The target is cytochrome b562 from Gallibacterium.

Target sequence: MNTKSLIKTALFSSLLAFSSISFADTVVQEMQSFKENIGPVLKAENAEMMQKHLGELKAAAQRSLELVPGSLVKKGKDSAEFKDYQQGMQHFIAVIDESSALAAKGELEQAKEKAKDLLSIRNEYHKKYK

Starting nanobody, numbered sequentially along the chain: QVQLQESGGGLVQAGGSLRLSCVASGRPISDYVNVWFRQAPGKERKFVAAIGRGGTEYAESVKGRFTISRDNAKNTVHLQMNSLKPEDTAVYYCHSLSLRRGPDYWGKGTQVTVSS

Folding the sequences together gives this model.
């Protein structure tokens, strides 16, 4: 029922004496981490800063592979949509690793150019599976 | 391992009601999102309703008519189906979905037939 609400609730289930609540999105924290860290990667002034934000993105993407987005509950884990979601997160991680390797070589502008793919992947998968 | 067994299906006239039950064994149903799907002959399996710690969700076609609930003490998920229509005719499957890596489970299904 209550849209935010209530219901964050895997951690707060005791607040929910009532039974009527909409699903919490299981990947909300991970999507927020993508939102907060892609820009800083693209604007990083040095490799250390870029690697910091790439690390946050990778950790979030790895957690996302362990989760089922709430929107895909309706399809189930055996669906083509869920497999596509997993492939998208794996692709996201591969781009992070390539960008990180370029940054480690001191190739900061090339690392940023590669990291632009992260925006495209995030936007596609957020639109599909938000 | 989890095993799921549905019951409560049958033949009912349009406008009538049925209550489906899904009894789980192995692990608590509270560890999962518990989902009802249905599949009409020759059609894709379709989402009906789900219940988890974050609440409930319904397919648009059943909102206001169907209610999903669960009884954790009896390890049972229910689907109360009111104001049934012929288009609700299908095999109804209980499904336990893990929101994390791990196996999902399906029941064998129970037939619901709504005559006009």
């Amino acid at each position: 029922m209550n849209t935010k609400s209530l219901i964050k609730t895997a951690l707060f289930s005791s607040l929910l004496a009532f039974s009527s609540i909409s699903f919490a999105d299981t990947v909300v924290q991970e999507m927020q981490s993508f939102k907060e860290n892609i820009g800083p990667v693209l604007k990083a002034e040095n490799a250390e800063m870029m690697q910091k934000h790439l690390g946050e993105l990778k950790a979030a993407a790895q957690r996302s592979l362990e989760l089922v987005p709430g929107s895909l509950v309706k399809k189930g884990k055996d669906s083509a949509e869920f497999k596509d979601y997993q492939q998208g997160m794996q692709h996201f991680i591969a781009v992070i690793d390539e960008s990180s390797a370029l940054a480690a070589k001191g190739e900061l502008e090339q690392a940023k150019e590669k990291a632009k793919d992260l925006l495209s992947i995030r936007n596609e998968y957020h639109k599909k599976y938000k | 391992q989890v095993q799921l067994q549905e019951s409560g299906g049958g033949l009912v006239q349009a406008g009538g009601s049925l209550r489906l039950s899904c009894v789980a064994s192995g692990r608590p149903i509270s560890d999962y999102v518990n989902v009802w799907f249905r599949q009409a002959p020759g059609k894709e399996r379709k989402f009906v309703a789900a219940i988890g710690r974050g609440g409930t969700e319904y397919a648009e076609s059943v909102k206001g008519r169907f209610t999903i609930s669960r009884d954790n003490a009896k390890n049972t998920v229910h689907l109360q189906m009111n104001s049934l229509k012929p288009e609700d005719t299908a095999v109804y499957y209980c499904h336990s979905l893990s929101l994390r890596r791990g196996p999902d489970y399906w029941g064998k299904g129970t037939q619901v037939t709504v005559s006009s």

Every structure and every effect on binding described here is computed, not measured.

## Round 1: Position 99

The starting nanobody has no reliable pose, so its contacts are unknown. Swapping Leu99 to Met in CDR3 is predicted to strengthen binding, and the variant becomes the working design. Met99 rests against target Thr26, Val68 and Val73, with a main-chain hydrogen bond to Val68. Its flexible, unbranched side chain may fit this largely nonpolar patch better than leucine.

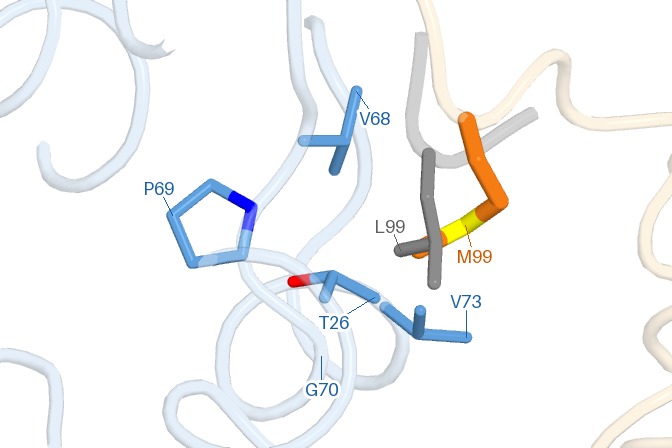
Leu99 to Met near target Thr26, Val68 and Val73, with the old side chain gray, the new one orange and target residues blue. Each close-up shows one of several predicted models, with close polar atoms joined by dashes; the text follows the consensus of the predictions, so the two can differ.

## Round 2: Positions 54 and 55

Two CDR2 swaps come together, Gly54 to Leu and Gly55 to Arg. Both glycines graze target Phe18, and Gly55 also brushes Ile21. Predicted affinity is about the same, and neither swap is kept. Leu54 meets target Ser20 and Arg55 meets Phe23, while binder Glu57 stops packing against target Lys74, so gains and losses may cancel.

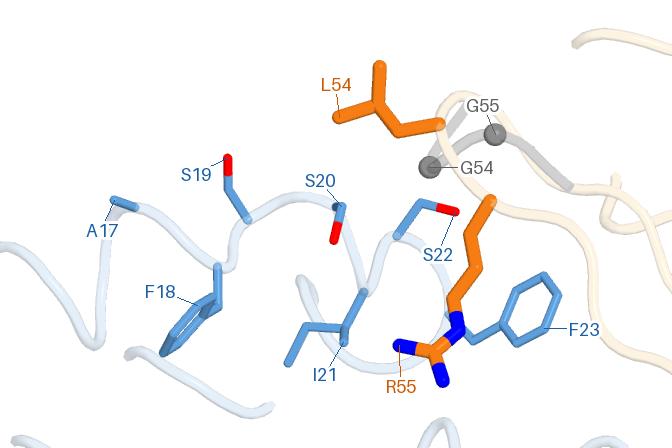
Gly54 to Leu and Gly55 to Arg beside target Phe18, Ser20, Ile21 and Phe23.

## Round 3: Position 29

In CDR1, Ile29 to Val shortens a residue with no lasting target contact. The ranking is essentially unchanged, and the working design keeps isoleucine. Valine makes no stable contact either, which probably explains the indifference.

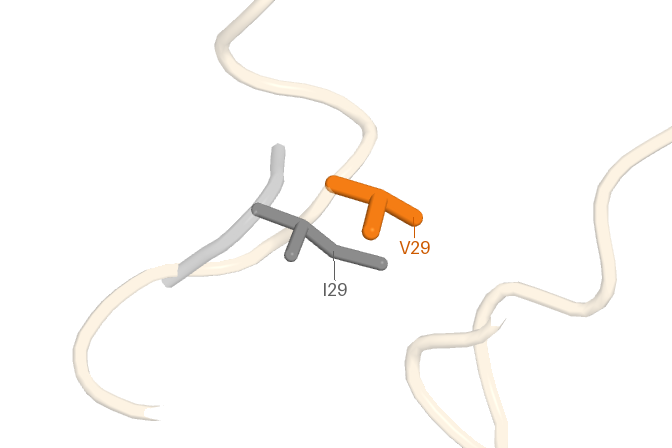
Ile29 to Val, with no target residue close enough to draw.

## Round 4: Positions 57 and 103

Glu57 to Asp in CDR2 is paired with Pro103 to Asp in CDR3. Glu57 lies against target Lys74 and forms a salt bridge with it, whereas Pro103 has no regular partner.

The modelled interaction gets stronger, and both swaps are carried forward. Asp57 preserves the bridge and also touches target Phe23; Asp103 stays uninvolved. CDR3 resettles, with Leu97 taking over target Val68 from Met99 and Ser98 losing its hydrogen bond to target Lys77. The shorter acid may seat CDR2 more snugly, but removing proline could matter too.

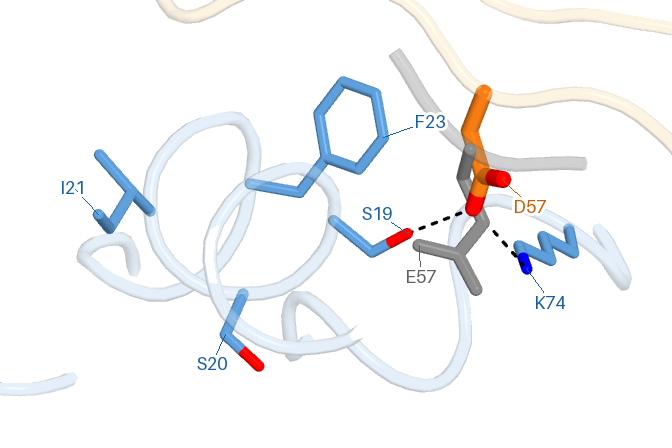
Glu57 to Asp near target Phe23 and Lys74.

## Round 5: Positions 57 and 99

Asp57 to Ser removes the acid that contacts target Phe23 and Lys74, while Met99 to Val shortens the residue lying on target Thr26 and Val73. The variant ranks far lower and is discarded. No dependable pose emerges. Serine cannot form the salt bridge and valine has less reach, so either could be responsible.

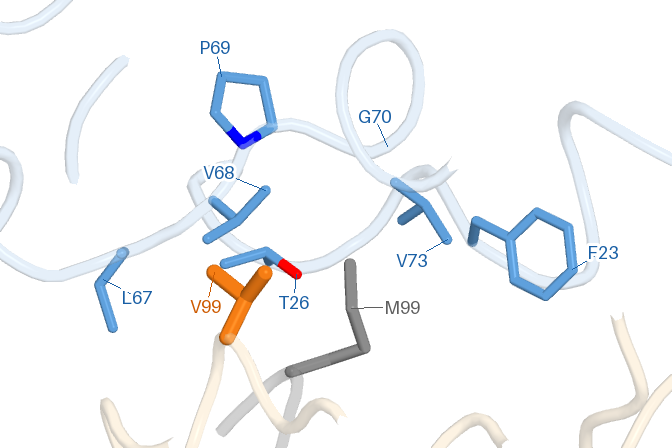
Met99 to Val, laid onto the earlier pose, near target Thr26 and Val73.

## Round 6: Positions 57 and 102

Asp57 to Phe puts a ring in place of the acid paired with target Lys74. Gly102 to Glu adds a side chain where the CDR3 backbone hydrogen-bonds to target Lys77. Predicted affinity is much lower, so the working design stands. The model cannot place this variant with confidence, perhaps because the salt bridge is gone or because the loop needs glycine's flexibility.

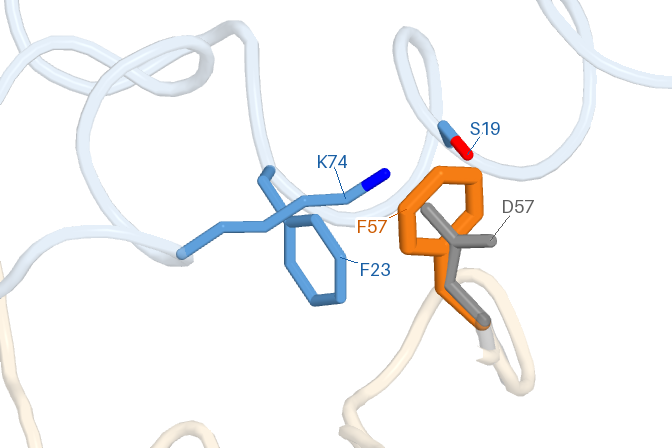
Asp57 to Phe, laid onto the earlier pose, near target Phe23 and Lys74.

## Round 7: Positions 97 and 104

Within CDR3, Leu97 to Ala trims the residue touching target Val68, and Asp104 to Glu lengthens the one against target Lys77. The pair is predicted to weaken binding sharply and is dropped. The pose becomes uncertain. Lost hydrophobic contact and a displaced carboxylate are both plausible causes.

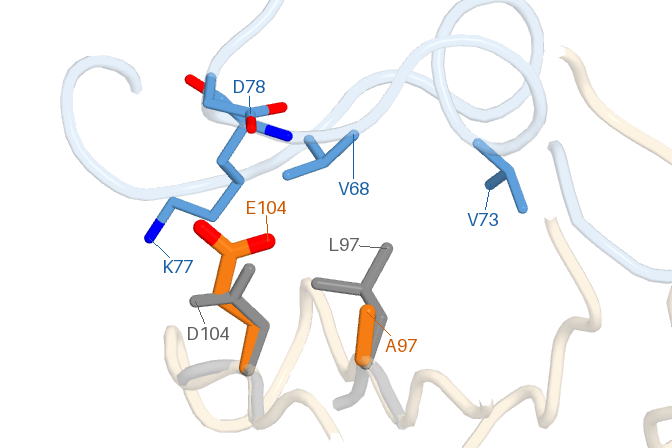
Leu97 to Ala and Asp104 to Glu, laid onto the earlier pose, near target Val68 and Lys77.

## Round 8: Positions 33 and 99

Val33 to Leu enlarges a CDR1 residue touching target Phe23, and Met99 to Leu restores the original residue where methionine meets target Thr26 and Val73. The modelled interaction gets far weaker, and neither swap survives. There is no trustworthy pose, which echoes the Leu99 starting design, although crowding at position 33 may contribute.

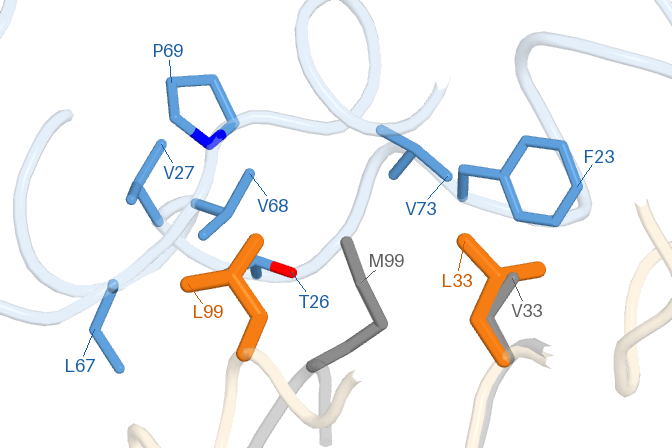
Met99 to Leu and Val33 to Leu, laid onto the earlier pose, near target Phe23, Thr26 and Val73.

## Round 9: Position 50

Ala50 to Leu enlarges a CDR2 residue that sits against target Phe23. Predicted affinity is higher, and Leu50 joins the working design. It reaches target Lys74, while binder Leu97 gains contact with target Val73. Leucine probably fills spare room beside the nonpolar stem of the lysine.

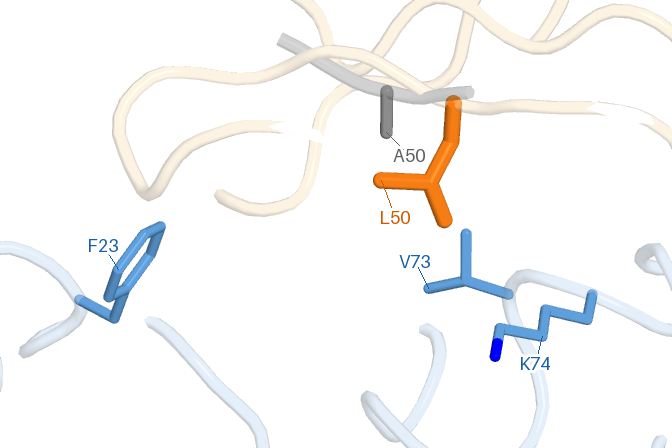
Ala50 to Leu among target Phe23, Val73 and Lys74.

## Round 10: Position 104

Asp104 to Tyr replaces the small acid against target Lys77 with a bulky, neutral ring. This swap alone ranks far lower and is rejected. No convincing pose remains, suggesting that aspartate's compactness, or its charge near the lysine, matters here.

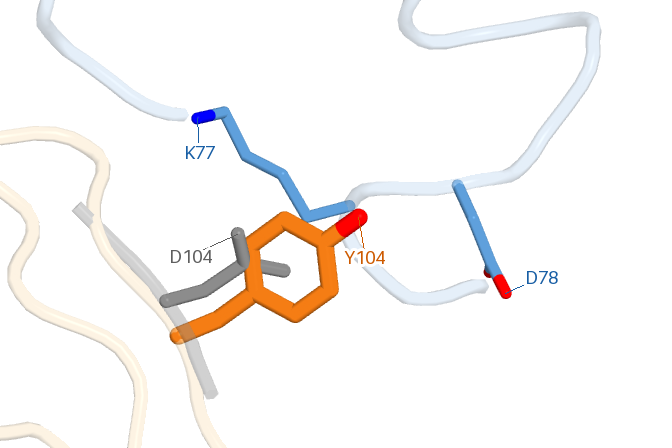
Asp104 to Tyr, laid onto the earlier pose, near target Lys77 and Asp78.

## Round 11: Positions 35 and 101

Val35 to Leu in CDR1 accompanies Arg101 to Thr in CDR3. Val35 only just reaches target Val73, and Arg101 skims target Glu66 and Leu67.

Together they are predicted to strengthen binding, and both enter the working design. Leu35 now sits firmly on Val73, Thr101 remains marginal, and binder Asp57 regains packing against target Lys74. Fuller hydrophobic contact at position 35 is a likely explanation, though neither swap is tested alone.

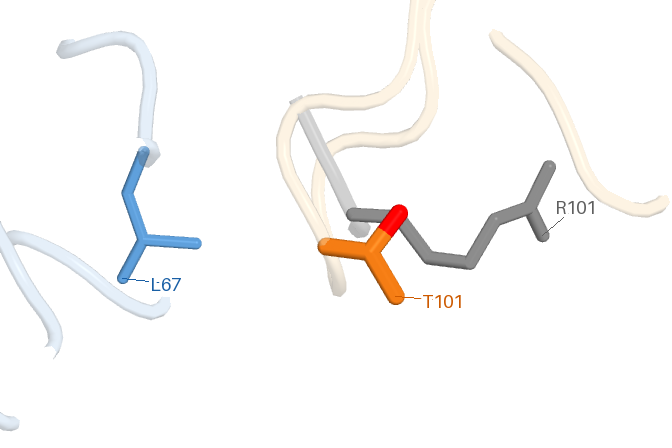
Arg101 to Thr beside target Leu67.

## Round 12: Positions 54 and 99

Gly54 to Ser comes with Met99 to Leu. Gly54 lightly touches target Phe18, Ile21 and Ser22; Met99 now contacts target Phe23 and Val73 and has a backbone hydrogen bond with Thr26.

The variant ranks lower and is set aside. Ser54 holds no steady contact, Leu99 retains only Phe23, and binder Val33 loses that same ring. Leucine again seems a poorer fit than methionine, although serine may share the blame.

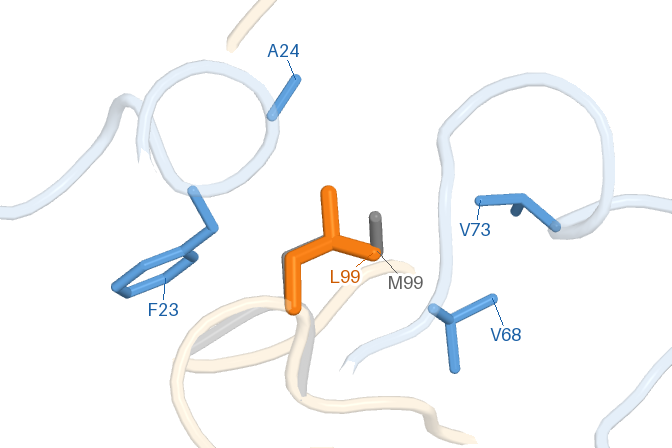
Met99 to Leu, with the old binder laid onto the new pose, near target Phe23 and Val73.

## Round 13: Positions 33 and 54

Val33 to Ser makes the residue on target Phe23 small and polar, while Gly54 to Ala adds a methyl group near target Phe18, Ile21 and Ser22. Predicted affinity is far lower, leaving the working design unchanged.

The pose shifts, and neither new residue engages the target. Binder Leu50 loses target Phe23 and Lys74, and Met99 loses its bond to target Thr26. Since position 54 accepts leucine in round 2, the missing valine is the likelier cause.

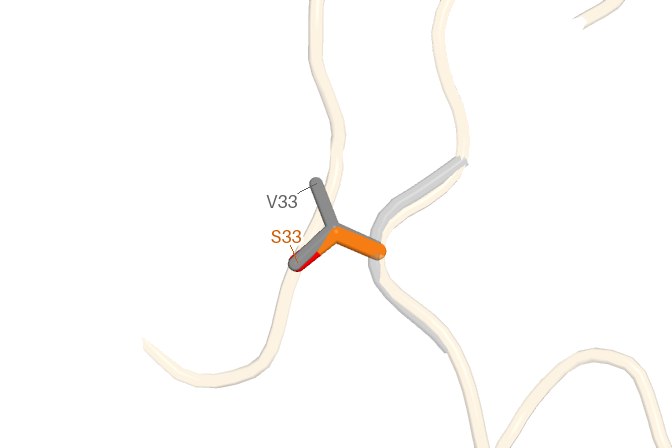
Val33 to Ser, with the old binder laid onto the new pose and no target residue close enough to draw.

## Round 14: Position 104

Asp104 to Gln sets a longer, neutral amide in place of the acid touching target Lys77. The modelled interaction gets much weaker, and aspartate stays. The binder again lacks a reliable pose. Since glutamate also appears in a much lower-ranked variant, albeit alongside Ala97, length may matter as well as charge.

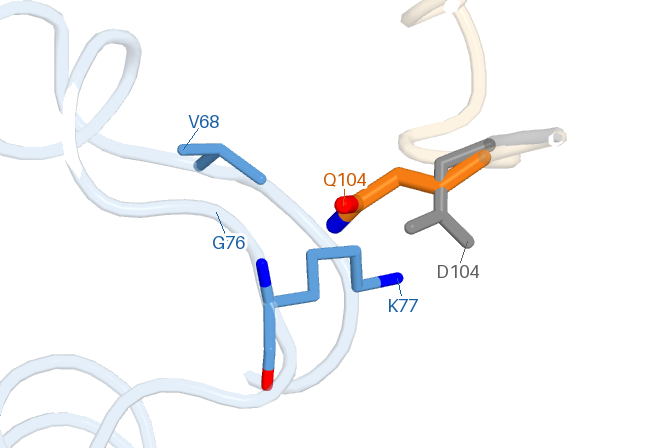
Asp104 to Gln, laid onto the earlier pose, near target Val68 and Lys77.

## Round 15: Position 57

On its own, Asp57 to Ser removes the salt-bridge partner of target Lys74. It is predicted to weaken binding greatly and is not adopted. No settled pose is found. With both acids supporting a pose and neither neutral replacement doing so, negative charge appears to be the requirement.

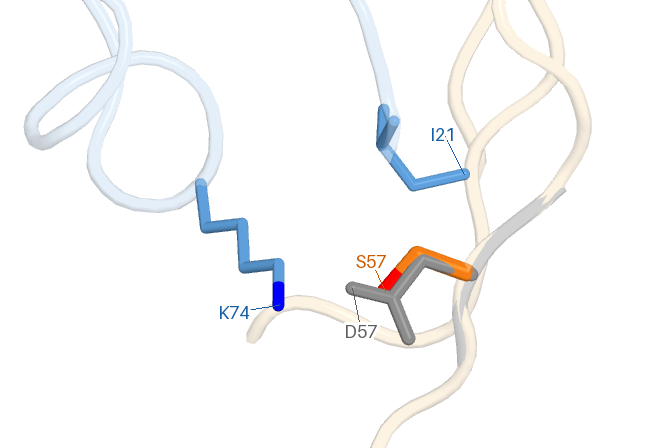
Asp57 to Ser, laid onto the earlier pose, near target Ile21 and Lys74.

## What the target wants

The best design is the one from round 11, which ranks far higher than the start and has a confidently predicted interface. It carries Leu35, Leu50, Asp57, Met99, Thr101 and Asp103.

Final sequence: QVQLQESGGGLVQAGGSLRLSCVASGRPISDYVNLWFRQAPGKERKFVALIGRGGTDYAESVKGRFTISRDNAKNTVHLQMNSLKPEDTAVYYCHSLSMRTGDDYWGKGTQVTVSS

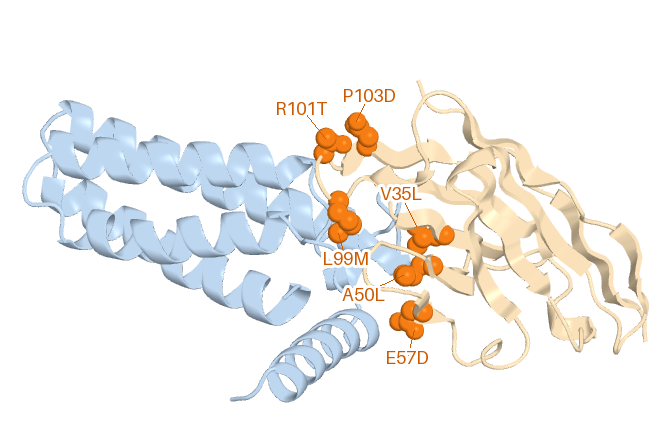
The final complex, with the target pale blue, the binder pale orange and side chains that differ from the start as orange spheres.

The predictions favor aliphatic side chains over the target's Phe23, Val68 and Val73. Binder Val33, Leu50 and Met99 cover Phe23; Leu35, Leu97 and Met99 meet helical Val73; and Leu97 also reaches Val68. Shape counts, with methionine preferred to leucine at 99 and leucine to alanine at 50.

They also favor charge complementarity. Target Lys74 pairs with an acid at binder position 57 and is flanked by Leu50 and framework Phe37 and Phe47. On the target's neighboring loop, Lys77 meets binder Asp104 and the Gly102 backbone, while Asp78 forms a salt bridge with framework Arg45.

The clearest things to avoid are neutralizing position 57 and replacing Asp104 with a larger, neutral residue. Moving away from Val33, Leu97 or Gly102 also looks unfavorable, though that evidence comes only from paired swaps. The changes tried at 29, 54 and 55 bring no predicted gain.